The binder covers a patch of helix and loop on a Wollemia nobilis protein, known here by its transcript, Ref_Wollemi_Transcript_18630_628. This surface mixes leucine, methionine and aromatic side chains with charged ones, and a 93-residue minibinder meets it with strand 4 and helix 1. Nothing here has been tested at the bench: the structures and all effects on binding come from a model.

Target sequence: MADEKQQQSQLNVGRNEQQSEMSEEQRKKLFNVNTAPLRTWPEVVGMSAEDAKNKIQSENPDLTVVIIPEHSIVTLEYNRNRVRLFVDSNCRVTKTPMIG

Starting binder sequence: GPPTRTLNIEMEYNPDENGVLARVNATYTYRDPDARMSATIRIIVRADGSLDITGTFDPDYSNDEGRLAAAEAYDEFRREVEDRVIEFLRRNQ

Structure prediction before any mutation:
């Protein structure tokens, strides 16, 4: 009985390290881009800005956290290295933060 | 149905006396029911291996899901452009 004749080349292609050539760390340095997984922080809504910032930066120290009064007009510029924290007059987070 | 998107990446190899090796101009559009987004990325590739990167990101979304989708679409666009620059640098070292 001929059970096995040929292996799938897909596995070998997936293991070709020479084609990937650049690690995520190298990519981050070359393009000056944070490569952390894109996420939101709904759990920090209602926290103080200081506590929310500390939590976000403990997860990814390279993120720049910018504190913004909740009614401020902001640009739509997308910044992969930044998290905007919208706060009320008591410095409490009012909107779910997101990288951008 | 699936999201629609357009991608254009133009790279001009044109070394000059100011240390510029290549210029990349890329544009991207994305659309699904909750979001649309247009973006540009411009990269100056220098002979010393450094990059000057600029661009725009112009999303339009109706909810948080659309906001996230637009951001994810931009991430895909950015990585496509980055991959093209990486390949260029490898080929021209």
């Amino acid at each position: 009985m001929a059970d096995e004749k040929q292996q799938q080349s897909q596995l070998n292609v997936g293991r070709n390290e020479q084609q990937s050539e650049m690690s995520e760390e190298q990519r981050k340095k070359l393009f000056n881009v944070n490569t952390a997984p894109l996420r939101t922080w709904p759990e920090v809504v209602g926290m103080s800005a200081e506590d929310a910032k500390n939590k976000i930066q403990s997860e990814n120290p390279d993120l720049t956290v910018v504190i913004i009064p909740e009614h401020s007009i902001v640009t739509l510029e997308y910044n992969r290295n930044r998290v905007r924290l919208f706060v009320d007059s008591n410095c409490r987070v009012t909107k779910t933060p997101m990288i951008g | 149905g699936p999201p629609t998107r357009t991608l254009n990446i133009e790279m001009e190899y044109n070394p000059d006396e100011n240390g510029v090796l290549a210029r990349v101009n890329a544009t991207y559009t994305y659309r699904d029911p909750d979001a649309r987004m247009s973006a540009t990325i411009r990269i100056i590739v220098r002979a010393d291996g450094s990059l000057d990167i600029t661009g725009t990101f112009d999303p339009d979304y109706s909810n948080d899901e659309g906001r996230l989708a637009a951001a994810e679409a931009y991430d895909e666009f950015r990585r496509e452009v980055e991959d093209r620059v990486i390949e260029f640098l490898r080929r021209n070292q």

Each trial is compared with the working design, the best binder up to that point.

## Trial 1: D75S

What happens when binder D75, in helix 1, becomes serine?

Prediction: The mutation is expected to impair binding. The aspartate packs against target R80 and forms a salt bridge with it. Serine is shorter and uncharged, so it may miss that attraction, but the variant's placement is too uncertain to read its contacts.

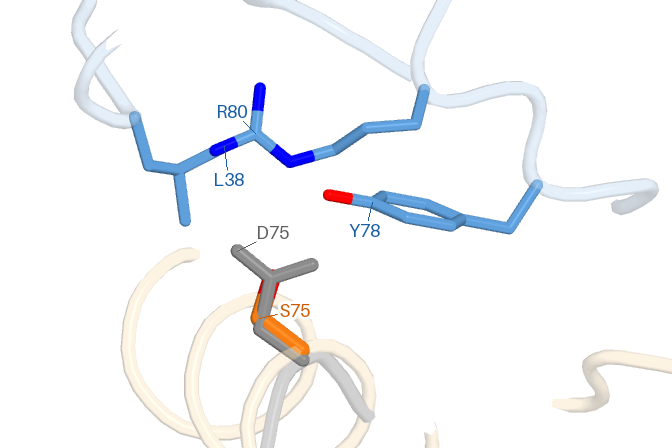
D75S laid onto the earlier pose near target L38, Y78 and R80, with the old side chain gray, the new one orange and target residues blue. Dashes in these pictures mark polar contacts in a single prediction; some don't hold up in repeat predictions, and the text doesn't count them.

## Trial 2: R67A

How does the binder fare with alanine replacing R67 in helix 1?

Prediction: Modelled binding improves, and R67A is kept. Arginine lies against target M98, whereas alanine meets T96. The binder shifts, its R78 leaving target V33, and strand 4 gains backbone hydrogen bonds from G55 to target Y78 and from F57 to target L76. Binder T56 also reaches L76. Removing a long side chain may let the strand settle against the target's backbone.

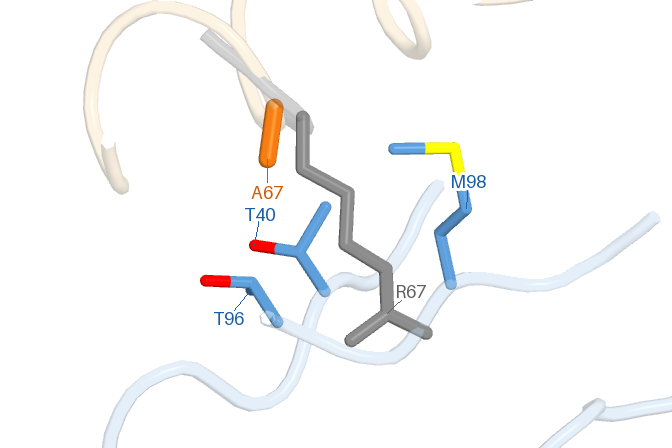
R67A near target T40, T96 and M98, with the old binder laid onto the new pose.

## Trial 3: S62E

What does glutamate do in place of the binder's loop residue S62?

Prediction: It is predicted to improve binding, so S62E joins R67A. Neither side chain holds a steady target contact. The pose moves, however, bringing binder F57 and Y74 against target L38, and binder D75 against P37. The benefit seems indirect, and the contacts leave its cause open.

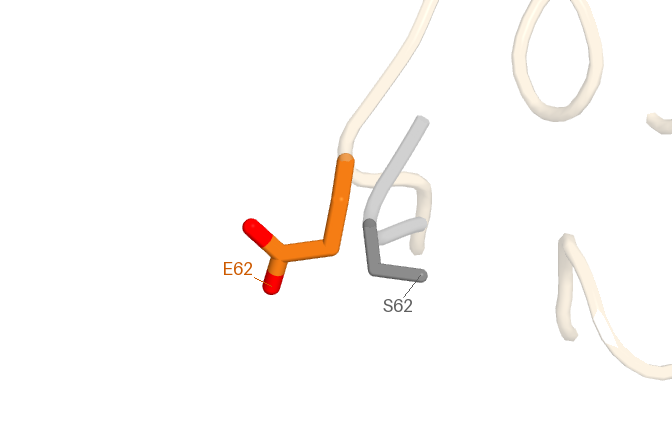
S62E, with no target residue near enough to draw.

## Trial 4: A71Y

What follows from putting tyrosine at A71 in the binder's helix 1?

Prediction: Computed binding is greatly impaired. Alanine rests on target L38, and tyrosine reaches M98 and I99 as well. But the binder shifts, F57 and Y74 lose target L38, and D75 loses P37. The ring probably takes up room that the surrounding interface needs.

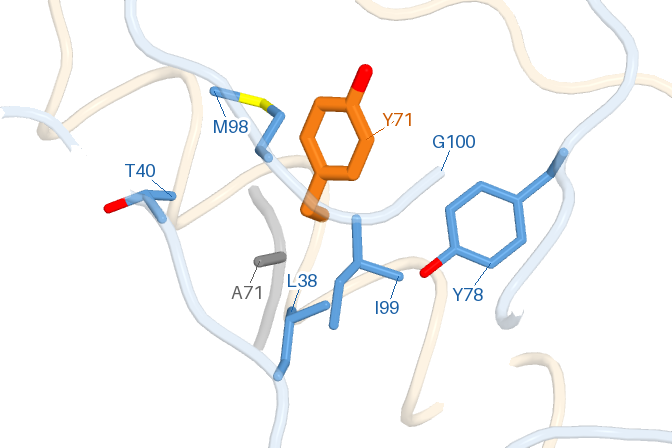
A71Y among target L38, Y78, M98 and I99.

## Trial 5: Y74I

How does isoleucine compare with the binder's Y74 in helix 1?

Prediction: The model expects it to impair binding severely. Tyrosine packs on target L38 and Y78, while isoleucine keeps no steady contact, probably for lack of reach. Binder F57 also loses L38, and D75 loses both P37 and its hydrogen bond to the L38 backbone. A regained salt bridge between D75 and target R80 does not compensate.

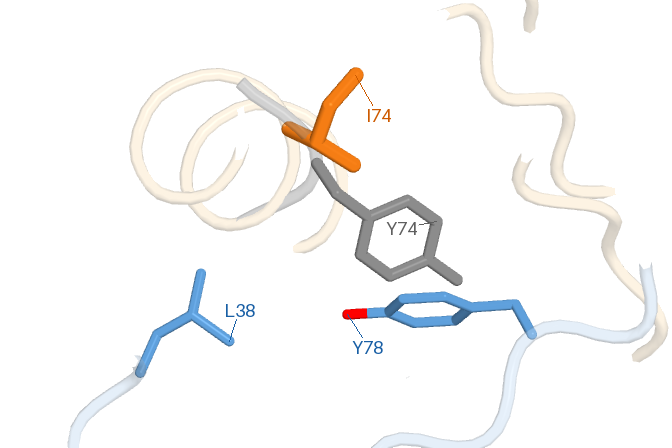
Y74I beside target L38 and Y78.

## Trial 6: A71D

What if binder A71 becomes aspartate?

Prediction: Binding is predicted to be heavily impaired, and no reliable placement emerges. Alanine offers target L38 a nonpolar methyl group. A carboxylate there would likely give up water without finding a polar partner.

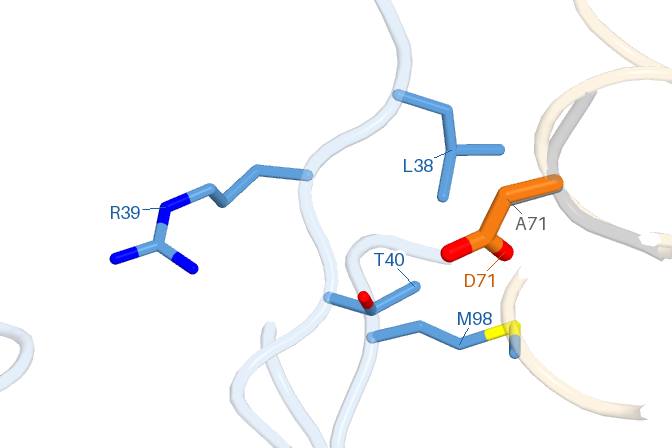
A71D laid onto the earlier pose near target L38, R39, T40 and M98.

## Trial 7: F57W

What is the effect of tryptophan at F57, on the binder's strand 4?

Prediction: This swap impairs computed binding. Phenylalanine contacts target L38, Y78 and M98. Tryptophan keeps Y78, M98 and the backbone bond to L76, but trades L38 for G100. As the pose shifts, binder Y74 also leaves L38, and D75 loses P37 and its L38 hydrogen bond. The larger ring appears to fit this hollow less well.

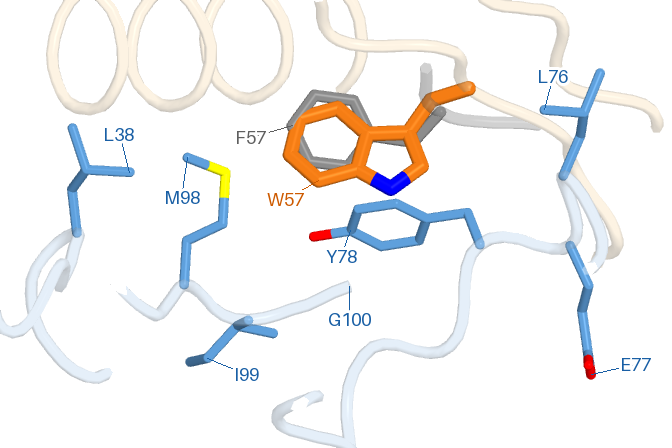
F57W among target L38, L76, Y78, M98 and G100.

## Trial 8: L51M

What does methionine do at L51, also on strand 4?

Prediction: Expected binding stays about the same, and leucine remains. Both side chains cover target L30 and F31, which suggests some freedom in nonpolar shape. The binder shifts: E72 gains target L38, F57 and Y74 lose it, and D75 leaves P37. Those losses alone therefore need not carry a penalty.

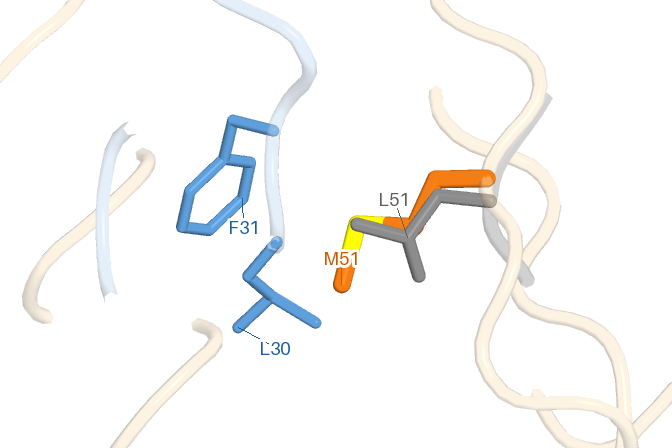
L51M beside target L30 and F31.

## Trial 9: Y74M

And what does methionine do at binder Y74?

Prediction: It is modelled to impair binding. Methionine retains target Y78 but misses L38. In the shifted pose, binder F57 also leaves L38 and D75 loses its hydrogen bond there. A flexible chain seems to replace only part of the ring's packing, though more than isoleucine does.

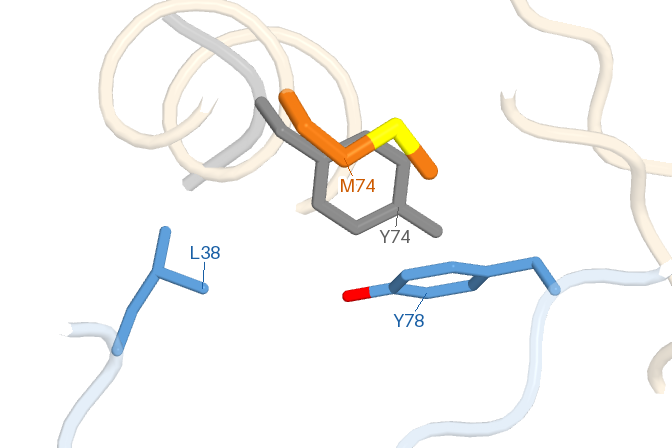
Y74M beside target L38 and Y78.

## Trial 10: R84F

How does the binder respond when R84, in helix 1, becomes phenylalanine?

Prediction: There is no appreciable change in modelled binding, and arginine stays. The pose moves, but neither residue steadily touches the target, so the ring apparently finds nothing to pack against.

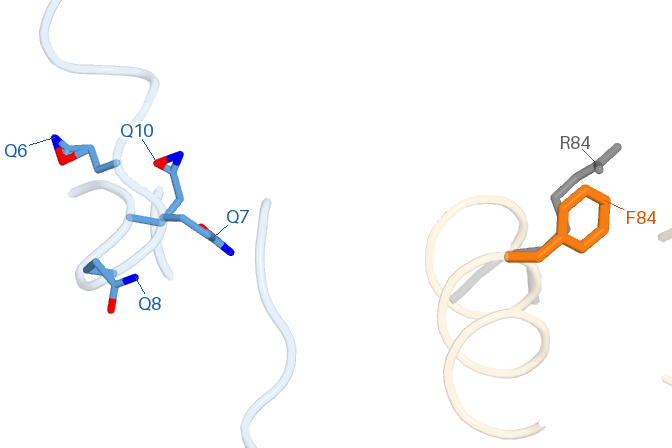
R84F with target Q6, Q7, Q8 and Q10.

## Trial 11: Y61H

What comes of exchanging the binder's loop residue Y61 for histidine?

Prediction: The exchange is predicted to impair binding sharply. Tyrosine lies against target K95, T96 and M98 and hydrogen-bonds to the T96 backbone, whereas histidine only grazes M98. The binder shifts, loosening its packing around target P37 and L38 and bringing its R78 near the similarly charged target R80. Histidine is probably too short to anchor this loop.

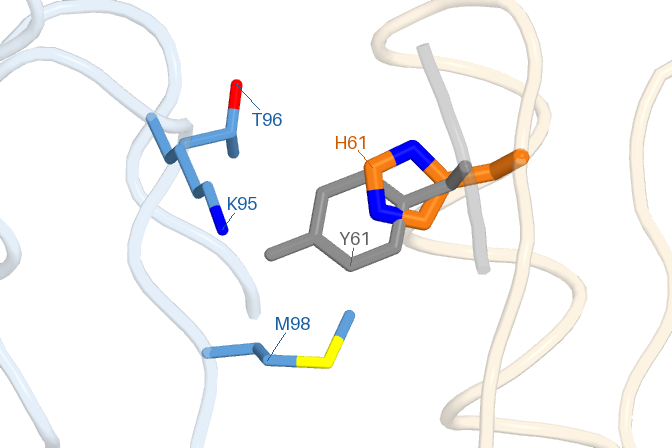
Y61H near target K95, T96 and M98.

## Trial 12: D75I

What happens with isoleucine at binder D75?

Prediction: Computed binding is strongly impaired. In the working design, aspartate packs on target P37 and L38 and hydrogen-bonds to the L38 backbone. Isoleucine keeps only the L38 packing, since its side chain cannot accept a hydrogen bond. Together with the serine result, this suggests that the position needs the carboxylate's reach and polarity.

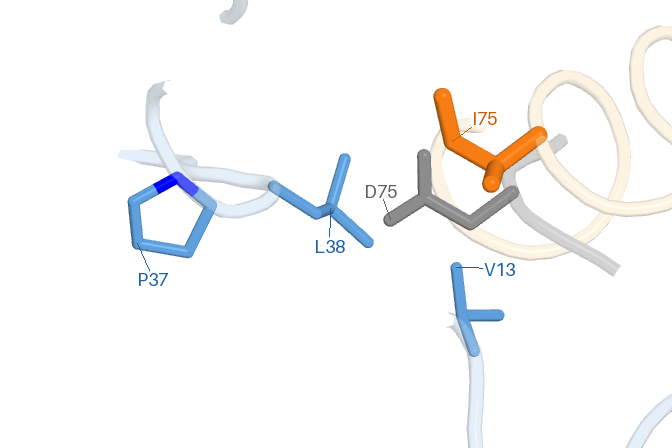
D75I near target V13, P37 and L38.

## Trial 13: E72Q

What is the effect of turning E72, in the binder's helix 1, into glutamine?

Prediction: The mutation is expected to improve binding, and it joins R67A and S62E in the working design. It removes a negative charge with little change in size. Neither residue has a steady target contact, so the contacts do not explain the gain.

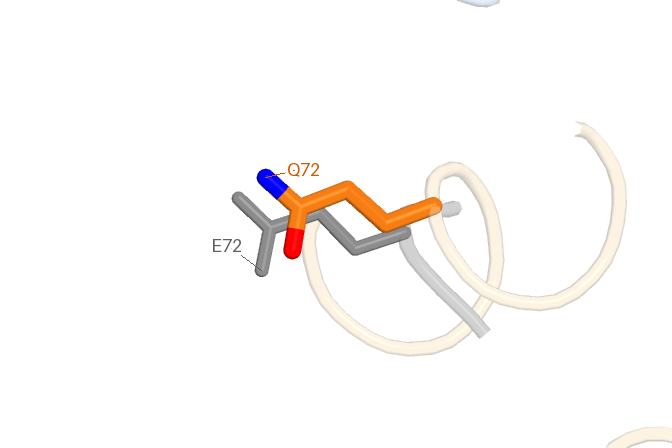
E72Q, with no target residue close enough to show.

## Trial 14: A71S

How does serine fare at binder A71?

Prediction: In the model, it impairs binding. Alanine's packing on target L38 gives way to glancing contact with L38, R39 and T40. Binder F57 loses L38, and D75 loses P37 and its L38 hydrogen bond. Even a small polar group seems ill suited here, though it costs less than aspartate or tyrosine.

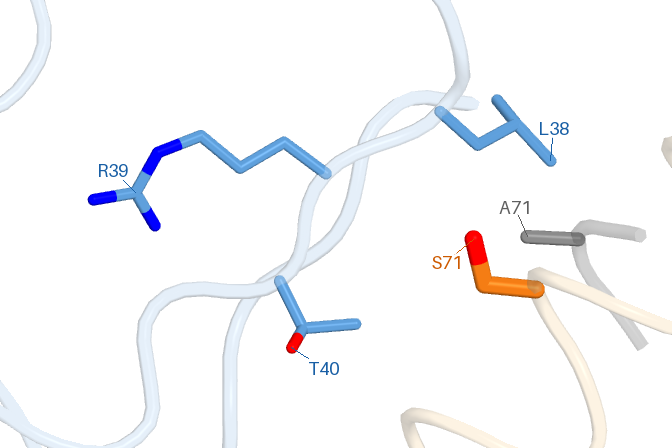
A71S near target L38, R39 and T40.

## Trial 15: D58S

What if D58, on the binder's strand 4, becomes serine?

Prediction: Binding is predicted to be essentially unchanged, so aspartate is retained. It packs against target L76, which serine only brushes. Neither that contact nor the charge appears to contribute much.

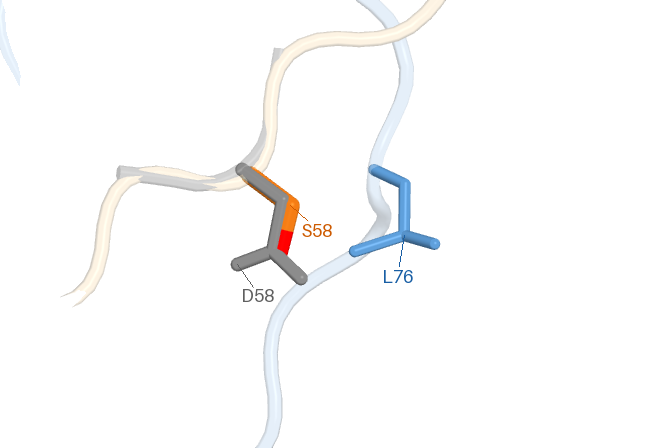
D58S beside target L76.

## Trial 16: E82N

What does asparagine do in place of E82 in the binder's helix 1?

Prediction: It drastically impairs modelled binding. Glutamate lies against target R27 and F31 and forms a salt bridge with R27. The shorter, neutral asparagine cannot make that bridge, a plausible cause, although the variant has no trustworthy pose in which to check.

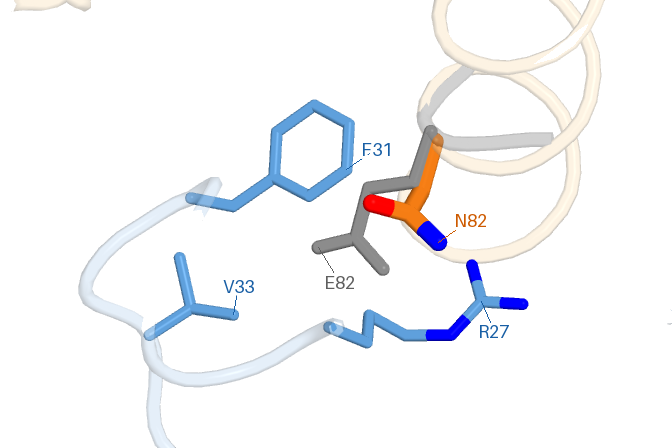
E82N laid onto the earlier pose near target R27, F31 and V33.

## Trial 17: A71Y

How does A71Y fare now that the binder carries E72Q?

Prediction: Again it is expected to impair binding greatly. Tyrosine extends beyond alanine's contact with target L38 to T40, M98 and I99, while binder F57 and Y74 lose L38 and D75 loses P37. Crowding remains the likely reason.

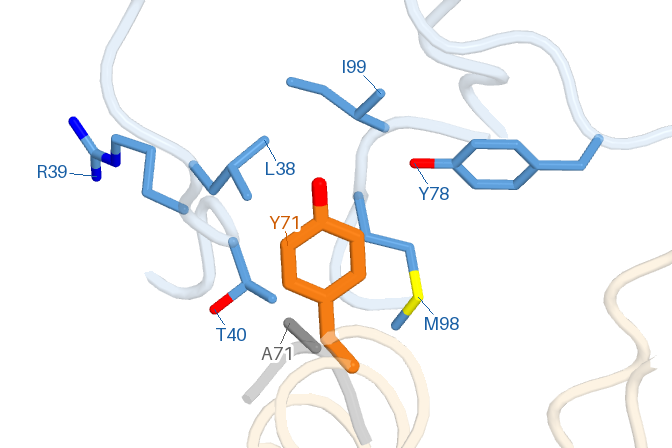
A71Y among target L38, T40, Y78, M98 and I99.

## What the target wants

The best design carries S62E, R67A and E72Q. It is predicted to bind far better than the starting design, with a confidently modelled interface.

Final binder sequence: GPPTRTLNIEMEYNPDENGVLARVNATYTYRDPDARMSATIRIIVRADGSLDITGTFDPDYENDEGALAAAQAYDEFRREVEDRVIEFLRRNQ

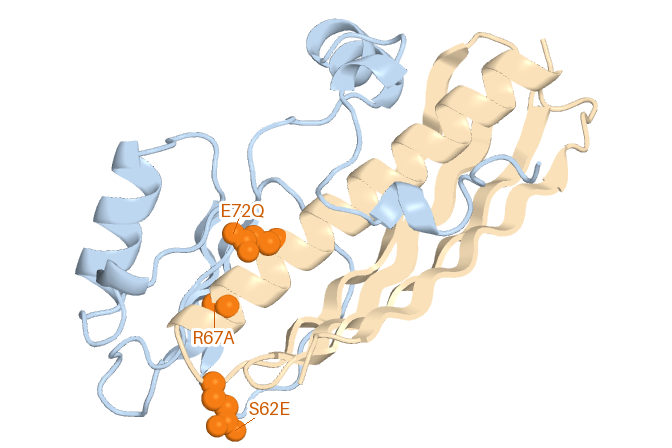
The final complex, with the target pale blue, the binder pale orange and side chains that differ from the start as orange spheres.

The predictions favor close nonpolar packing around target L38, Y78 and M98, supplied by the binder's phenylalanine at 57, tyrosine at 74 and alanine at 71. They favor alanine over arginine at 67, with strand 4 hydrogen-bonded to the backbone of target L76 and Y78. Binder Y61 and D75 anchor to the target backbone at T96 and L38, and E82 pairs with target R27.

Against target L30 and F31, binder position 51 accepts leucine or methionine. Binder I53, V85 and I86 also cover F31, though no trial varies them. Positions 58 and 84 tolerate the substitutions tried, and E62 and Q72 are favored without steady target contact.

The predictions argue against bulk or polarity at binder position 71, a larger ring at 57, smaller replacements for Y61 and Y74, and giving up the carboxylates at 75 and 82.